# A nanobody and its variants against a bacterial YdhG-like protein

An arginine stood out on the target, a bacterial YdhG-like domain-containing protein. It reached from a loop to meet acidic and aromatic side chains of the nanobody, in a site that mixed exposed rings with charged groups. Every structure here was computed, and whatever we call an effect on binding was predicted rather than measured.

The target sequence: MKKSNDEKVQYFLDEIKIKNEGQFKILQKLRELVFKAHPKTIERIMYGGIMFSLSEDFGGIFLSKNHISFEFGKGFLLKDTKKLLEGTGKFRRHLKLFSIEDIKNKDVDFYIKQIG

The starting nanobody, numbered sequentially rather than by an antibody scheme: QWQLVESGGGLVQAGGSLRLSCTASGFALSEVDSGWYRQTAGNEREWVAWINTEGRTEYADSVKGRFTISRDNAKNTVYLQMNSLKPEDTAVYYCAAELFDRSEVMFTEYWGQGTPVTVSS

Backbone model:
């Protein structure tokens, strides 16, 4: 996954690439999984991260100092047989990713494919 | 720093109506998902209604068709119009919003103090 069609998202990606190469790699892999599963996804900057939408916002990628969170807007509907999803609210769930290996270890693709 | 303040609760006869209000300060309700829960003594809070940032609404089956959630972005206020009230609607009603906490990098639900509603038979 190389570039975004959204000018602000692309600027954000370029900044992270310079600032934190490890988080940039995680961001790009997550974007790749999202667009592979849902090619019509629209992305925009929100809350200092990337918000994804189809007919409505469905989730996003948000950075902190020591991890990245992948948020699922209607995470409560996702099958969570491995009990990996976090969140205490009615609708939203997330996965915390501390390294690129966590994308596989926490089965992020499994949850992304369930959106829709 | 942020606050949710509910109002509009009170005593009403069965079959009557009430409009609850929840005014936010410290953040914009237009930028977050928000809604209403209710709780009777000794029970868990029950979800009632929800409105997302695009204005799409969702309702618990027990209130569908009788309650309507709406948001006034200019007043930074979310409303719950409750029609055809029944004694089983008696509860403390809580406003809630899902705010993004940048330090925790997650959406967290925040609650008001609640406004009591009593529906007499």
């Amino acid at each position: 996954m190389k570039k975004s069609n959204d000018e602000k998202v692309q600027y954000f990606l370029d900044e992270i690439k310079i600032k934190n190469e490890g988080q940039f790699k995680i961001l790009q892999k997550l974007r790749e999984l999202v667009f592979k599963a849902h090619p019509k996804t629209i992305e925009r900057i929100m809350y200092g991260g990337i918000m994804f939408s189809l007919s409505e916002d469905f989730g996003g990628i948000f950075l902190s100092k020591n991890h990245i969170s992948f948020e699922f807007g209607k995470g409560f509907l996702l099958k969570d047989t491995k009990k990996l999803l976090e969140g205490t609210g009615k609708f939203r769930r997330h996965l915390k990713l501390f390294s690129i290996e966590d994308i596989k270890n926490k089965d992020v693709d499994f949850y992304i494919k369930q959106i829709g | 720093q942020w606050q949710l303040v509910e109002s509009g609760g009170g005593l009403v006869q069965a079959g009557g109506s009430l409009r609850l209000s929840c005014t936010a300060s410290g953040f914009a309700l237009s930028e977050v998902d928000s809604g209403w829960y209710r709780q009777t003594a000794g029970n868990e809070r029950e979800w009632v209604a929800w409105i997302n940032t695009e204005g799409r609404t969702e309702y618990a089956d027990s209130v569908k068709g009788r309650f309507t959630i709406s948001r006034d972005n200019a007043k930074n206020t979310v409303y719950l119009q409750m029609n055809s009230l029944k004694p089983e609607d008696t509860a403390v009603y809580y406003c809630a919003a899902e705010l993004f906490d940048r330090s925790e990098v997650m959406f967290t639900e925040y609650w008001g103090q609640g406004t009591p509603v009593t529906v007499s038979s």

That arginine, target R92, formed salt bridges with binder D33 and E98. From CDR3, binder F100 and F107 lay against target Y47, while binder W47 and W50 met target F91. Each mutant was built on the working design, meaning the best design so far, and compared with it. All substitutions were in the binder.

## 1. T53Y + M106T

We begin with a pair. T53 in CDR2 had no steady partner, and M106 in CDR3 rested on target H94. The mutant was predicted to bind far more tightly and became the working design.

Y53 lay against target M46 and D57, hydrogen bonding to the latter. T106 kept target H94, and binder V105 gained target H67. The tyrosine plausibly filled unused space, but neither substitution could be credited alone.

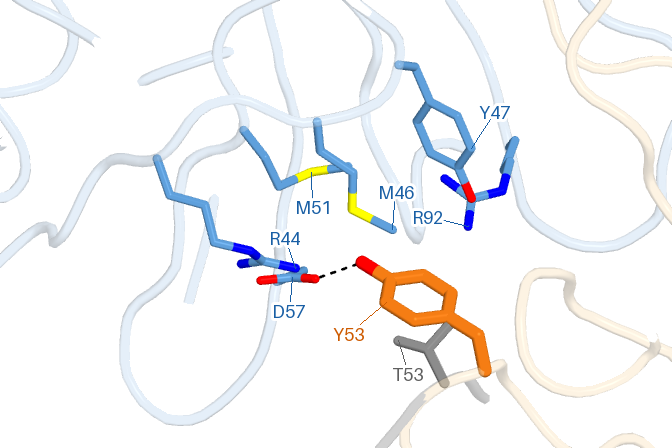
T53Y near target M46, Y47 and D57, with the old side chain gray, the new one orange and target residues blue. Throughout, dashed lines are the polar contacts of just the one model drawn; a bond that most other predictions lack is treated as absent in the text.

## 2. E58D

E58 in CDR2 formed a salt bridge with target K74 and touched target F91. Shortening it left predicted affinity about level, so E58 stayed. Aspartate kept the ring contact but lost the bridge, which apparently contributed little.

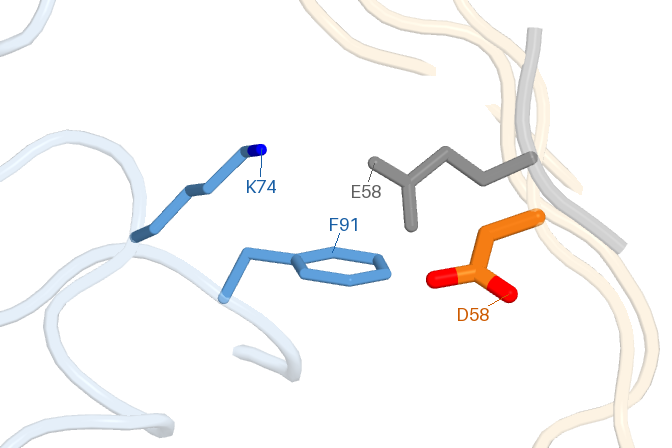
E58D beside target K74 and F91.

## 3. V105G

Now to CDR3, where V105 contacted target F62, L63, S64 and H67, and made a backbone hydrogen bond to target S69. Glycine came out ahead in the prediction and was carried forward.

The side-chain contacts vanished, yet the hydrogen bond survived, and binder E104 gained its own backbone bond to target S69. Removing bulk may have let the loop settle against the target's strand.

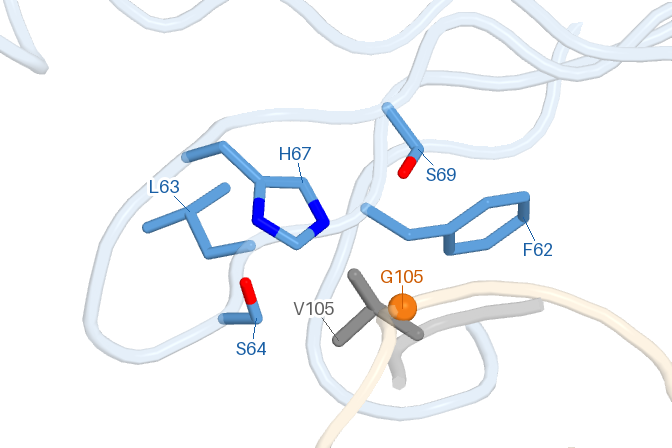
V105G with target F62, L63, S64, H67 and S69.

## 4. E98S

E98 in CDR3 lay along target R92 and paired with its charge. Serine made little difference to computed affinity and was not kept. It only grazed the arginine, while binder E54 gained a hydrogen bond to the backbone of target D57, possibly offsetting the loss.

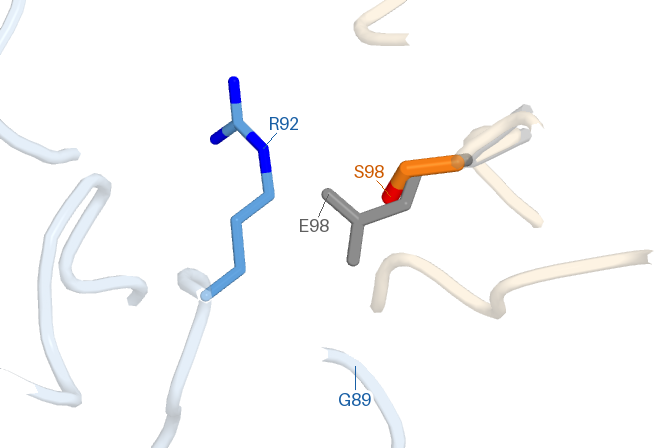
E98S near target G89 and R92.

## 5. E98D

The same glutamate, partner of target R92, next became aspartate. The prediction was essentially a tie, and the working design stood. D98 gave up the close packing but held the salt bridge, suggesting that glutamate's full length was dispensable here.

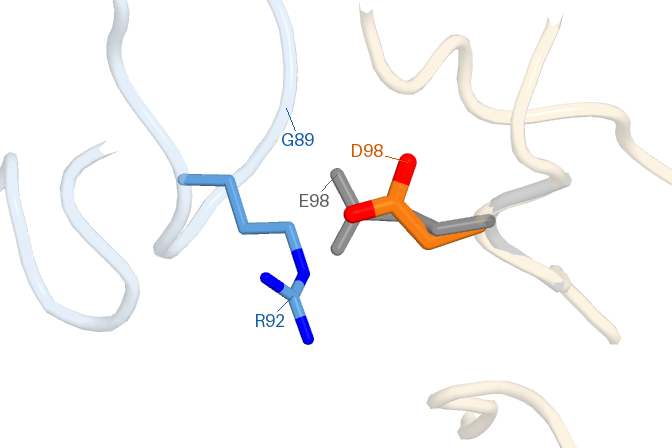
E98D near target G89 and R92.

## 6. Y53N + F107R

This mutant exchanged two rings: Y53 in CDR2, which met target M46 and D57, and F107 in CDR3, which sat against target Y47, E71 and R92. Predicted affinity fell sharply, and the pair was dropped.

The binder could not be placed reliably, leaving no new contacts to read. Lost aromatic packing or a positive charge near target R92 might have been responsible, but the substitutions could not be separated.

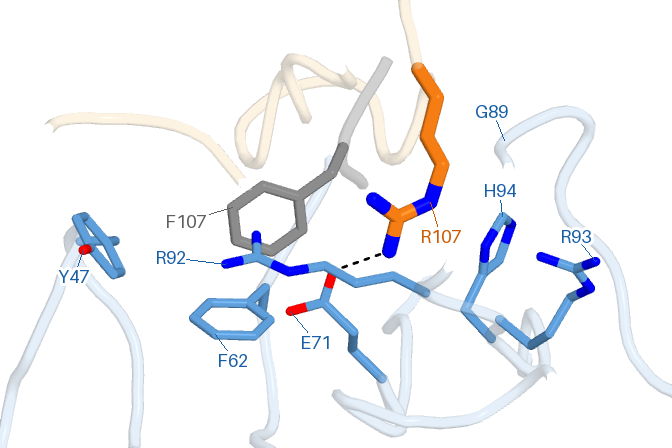
F107R among target Y47, F62, E71 and R92.

## 7. R102P

R102 in CDR3 hydrogen bonded to the backbone of target Y47. Proline was computed to be roughly neutral and was not adopted. It merely brushed target L63 and S64, and binder E54 lost contact with target D57. The arginine's hydrogen bond therefore seemed to matter little.

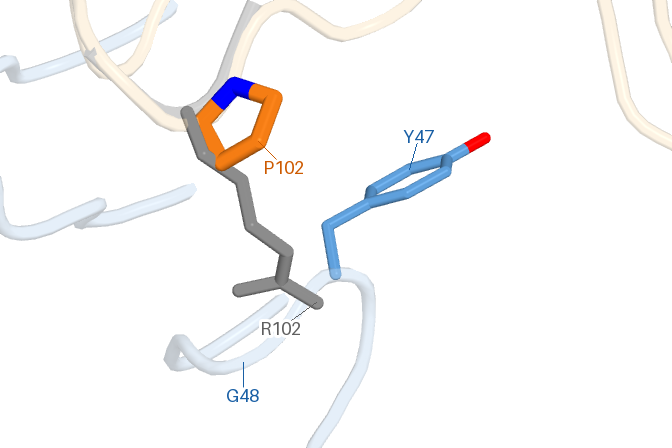
R102P beside target Y47 and G48.

## 8. F107E

Here F107 changed alone, from its seat against target Y47, E71 and R92. Glutamate was expected to reduce affinity greatly, so phenylalanine remained. No dependable pose emerged. The substitution probably removed a broad packing surface, and it may also have set an acid against target E71.

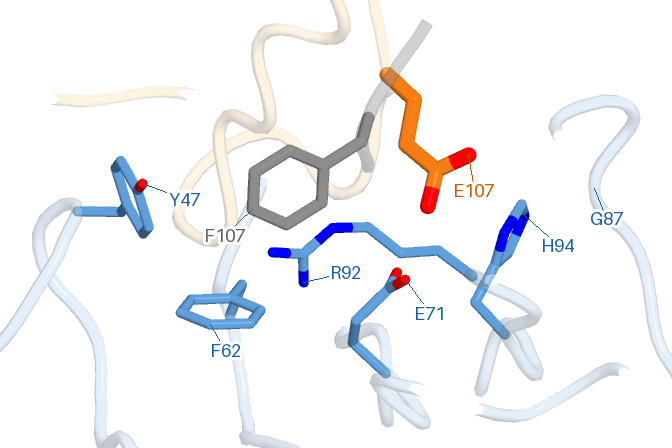
F107E laid onto the earlier design's pose, with target Y47, F62, E71 and R92.

## 9. Y53F + F107D

Y53, hydrogen bonded to target D57 and touching target M46, lost its hydroxyl. Meanwhile F107, the neighbor of target Y47, E71 and R92, became aspartate. The mutant came out far behind in the prediction and was set aside.

Again the model gave no trustworthy placement. Given F107E, the aspartate could have sufficed to explain this, so the hydroxyl's value remained unknown.

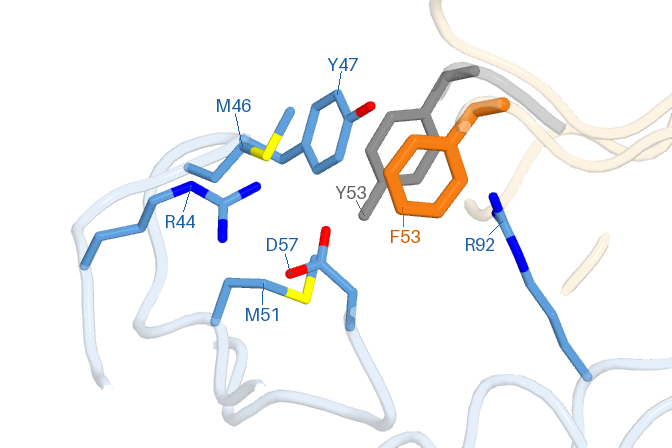
Y53F near target M46, Y47 and D57.

## 10. T106G

T106 in CDR3 leaned on target H94. With glycine there, the nanobody was predicted to bind more weakly, and threonine was retained.

G106 only skimmed target E71, and binder E104 and G105 both lost their backbone bonds to target S69. A side chain at binder position 106 likely helped hold that stretch of loop in register.

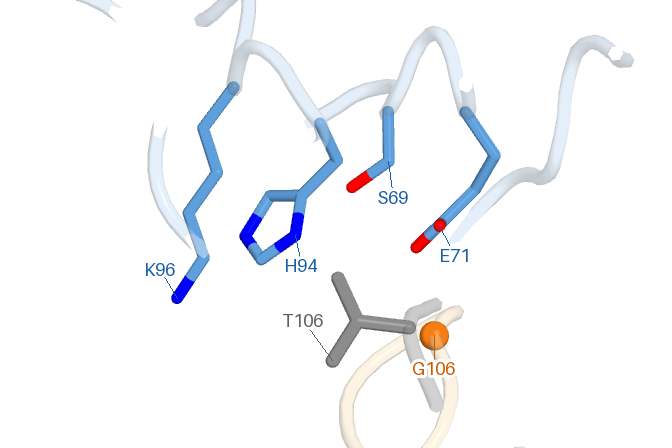
T106G with target S69, E71, H94 and K96.

## 11. N52R

Back in CDR2, N52 scarcely reached target E56. Arginine left predicted affinity about where it was and was not carried forward.

It formed a salt bridge with target E56 and a hydrogen bond to the backbone of target D57. However, it also approached the like charge of target R92, and binder E54 lost its packing against target D57. Gains and costs may have cancelled.

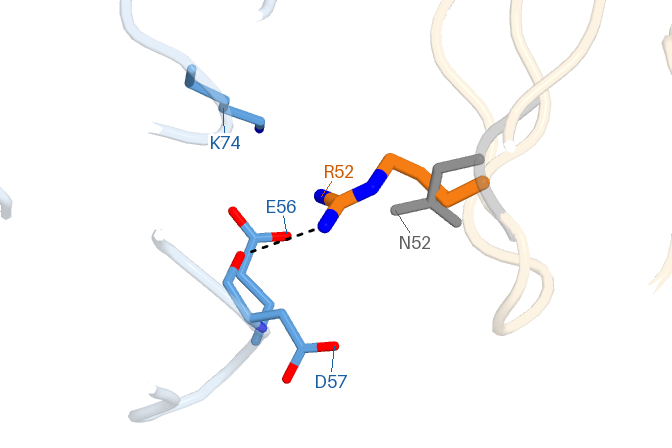
N52R near target E56, D57 and K74.

## 12. G105H

G105 in CDR3 engaged target S69 through a backbone hydrogen bond. Histidine was computed to be strongly unfavorable, and glycine stayed.

The ring contacted target L63 and S64 and hydrogen bonded to the backbone of the former. But the bond to target S69 disappeared, as did binder E104's backbone bonds to target H67 and S69 and binder E54's contact with target D57. As the valine had suggested, bulk here seemed to hinder the backbone's approach.

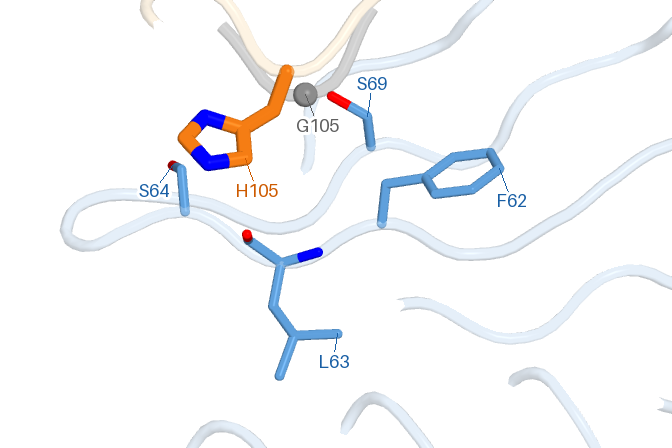
G105H with target F62, L63, S64 and S69.

## 13. R102H

We return to R102 and its hydrogen bond to the backbone of target Y47. Histidine ranked about even in the prediction, leaving the working design unchanged. It rested against target Y47 instead, while binder E54 lost target D57 and binder E104 lost its bond to target S69. Together with proline, this pointed to a tolerant position.

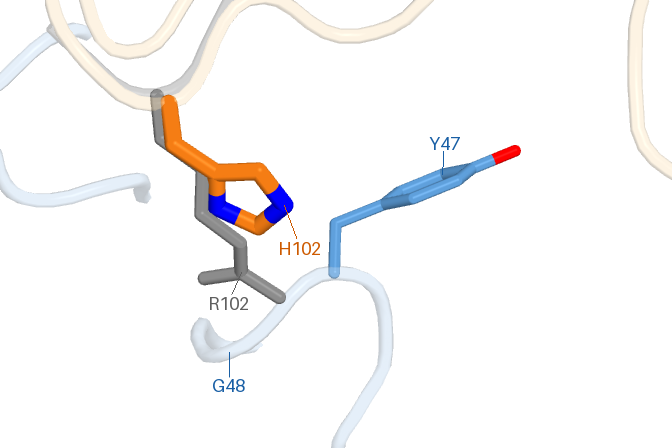
R102H beside target Y47 and G48.

## 14. R56Y

Binder R56 in CDR2 lay against target E56 in a salt bridge, close to the positive charge of target K74. With tyrosine, predicted affinity rose, and this mutant became the working design.

Y56 nestled against target K74, F76 and F91. Binder W50 gained target K90, binder N52 gained target F91, and binder E54 bonded to the backbone of target D57. In exchange, binder W47 left target F91, binder E58 lost its bridge to target K74, and binder E98 kept only its charge pairing with target R92. The ring probably suited this aromatic patch while also relieving repulsion.

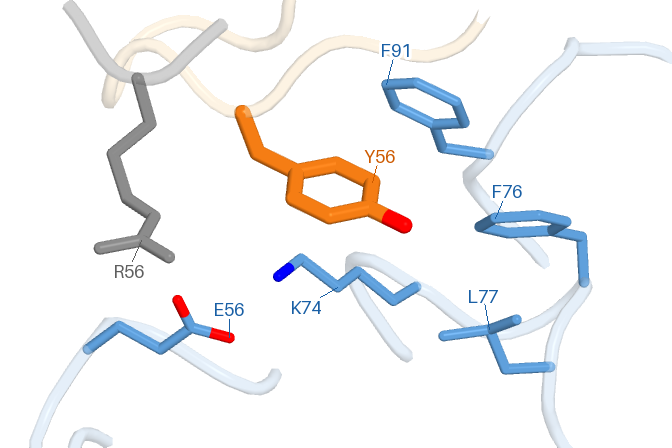
R56Y among target E56, K74, F76 and F91.

## 15. N52V

N52 in CDR2 now touched target F91. Valine was predicted to bind much more weakly and was discarded. It still met that ring, and binder E98 regained packing against target R92, but binder W50 lost target K90 and binder Y56 lost target F76. Unlike asparagine or arginine, valine branches next to the backbone, which may have disturbed its neighbors.

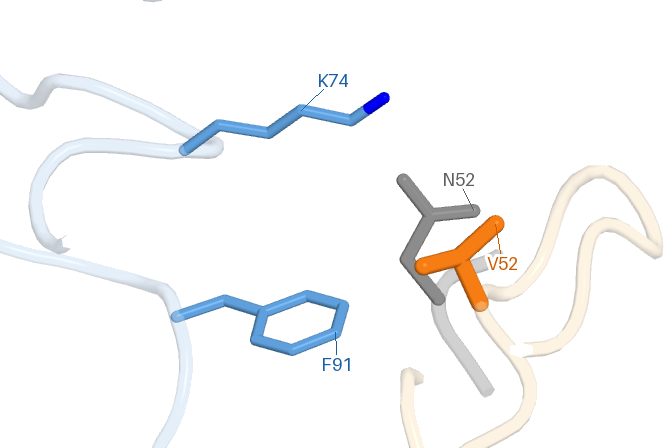
N52V beside target K74 and F91.

## 16. F107I

F107, against target Y47, E71 and R92, was next replaced by another hydrophobic residue. Predicted affinity fell steeply, and the ring was kept. Isoleucine made only glancing contact with target T88, G89 and R92, and binder R102 lost its bond to the backbone of target Y47. The site apparently needed the ring's flat shape and reach as well as its nonpolar character.

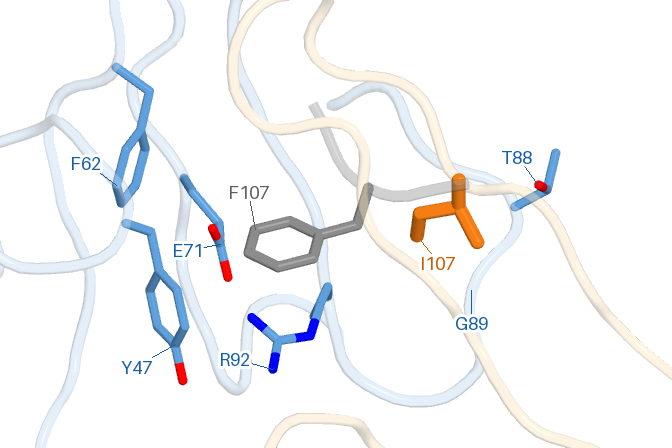
F107I with target Y47, E71, T88, G89 and R92.

## 17. Y56D + F100V

Y56 in CDR2 contacted target K74, F76 and F91, and F100 in CDR3 contacted target Y47 and F62. Replacing both was expected to reduce affinity substantially, so neither substitution was kept.

Binder D56 sat near the like charge of target E56, and V100 retained only target Y47, with binder F107 picking up target F62. The contacts that binder W50, N52 and E54 had gained with the tyrosine were lost. Either missing ring, or the repulsion, could have contributed.

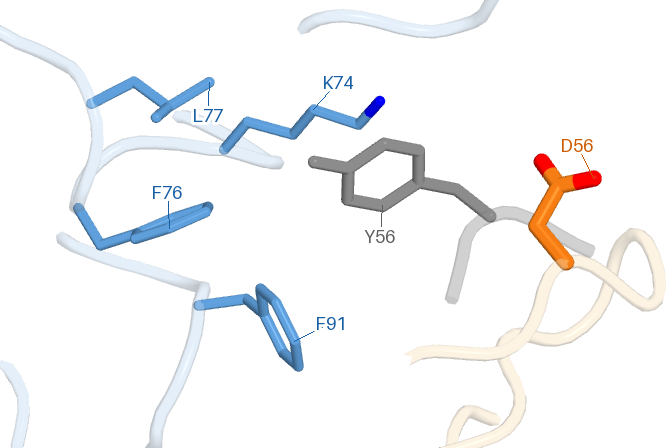
Y56D near target K74, F76, L77 and F91.

## 18. E98T

E98 in CDR3 still formed its salt bridge with target R92. Threonine came out far behind in the prediction, so glutamate remained.

T98 hardly reached the arginine, but that had also been true of serine, so the contacts did not explain the difference. Threonine's branching might have mattered, or the bridge might have counted for more after R56Y.

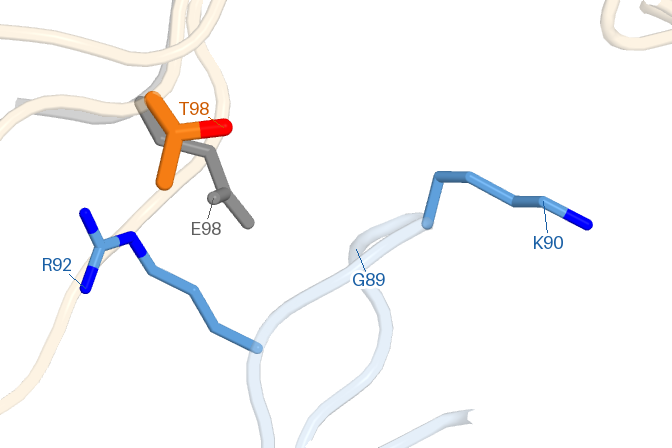
E98T near target G89, K90 and R92.

## 19. S103R

S103 in CDR3 made only faint contact with target S64. Arginine was computed to be unfavorable and was not adopted.

Its own contact was just as faint. Farther away, binder W50, N52 and Y56 lost target K90, F91 and F76 respectively, while binder W47 and E98 regained their earlier packing. Nothing local accounted for the result.

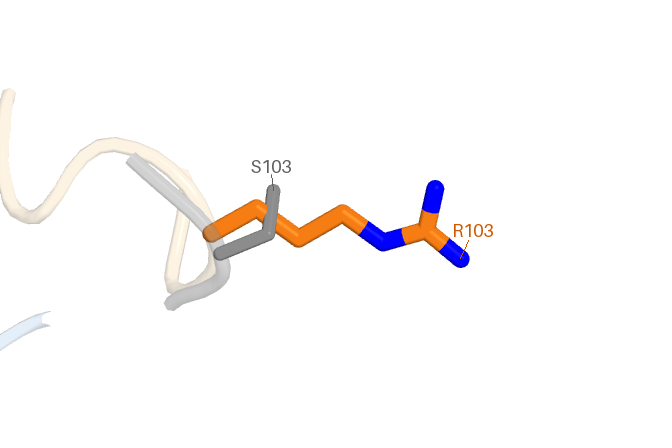
S103R, with no target residue close enough to be drawn.

## The overall best design

The best of the series was mutant 14, carrying T53Y + R56Y + V105G + M106T. It was predicted to bind far more tightly than the starting nanobody, and its interface was modelled with confidence.

Its sequence: QWQLVESGGGLVQAGGSLRLSCTASGFALSEVDSGWYRQTAGNEREWVAWINYEGYTEYADSVKGRFTISRDNAKNTVYLQMNSLKPEDTAVYYCAAELFDRSEGTFTEYWGQGTPVTVSS

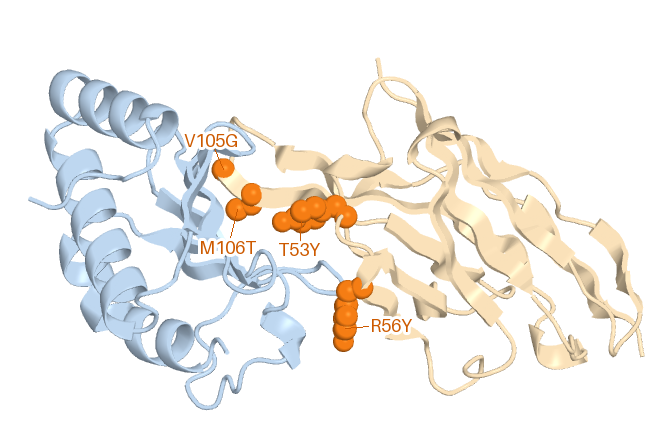
The whole final complex, with the target pale blue, the binder pale orange and side chains that differ from the start as orange spheres.

## What this target wanted from a binder

Above all, the predictions favored well-placed aromatic rings. Binder F107, against target Y47, E71 and R92, tolerated neither glutamate nor isoleucine. Tyrosine at binder position 56 suited the patch of target K74, F76 and F91. Binder Y53 over target M46 and D57, and binder F100 against target Y47 and F62, fitted the same pattern, although neither was varied alone.

Along target S69, the predictions favored a close backbone approach, with glycine at binder position 105 and a side chain such as threonine at 106 resting on target H94. Target R92 was met by the acids of binder D33 and E98, though the former was never varied and the evidence for the latter was mixed. Binder position 102 offered room for variation, and 58 accepted a shorter acid.

The changes to avoid in the binder, by these predictions, were losing the ring at 107, adding bulk at 105, stripping the side chain from 106, and placing valine at 52, threonine at 98 or arginine at 103. Across the series, ring packing and backbone fit were better guides to predicted affinity than the gain or loss of a salt bridge.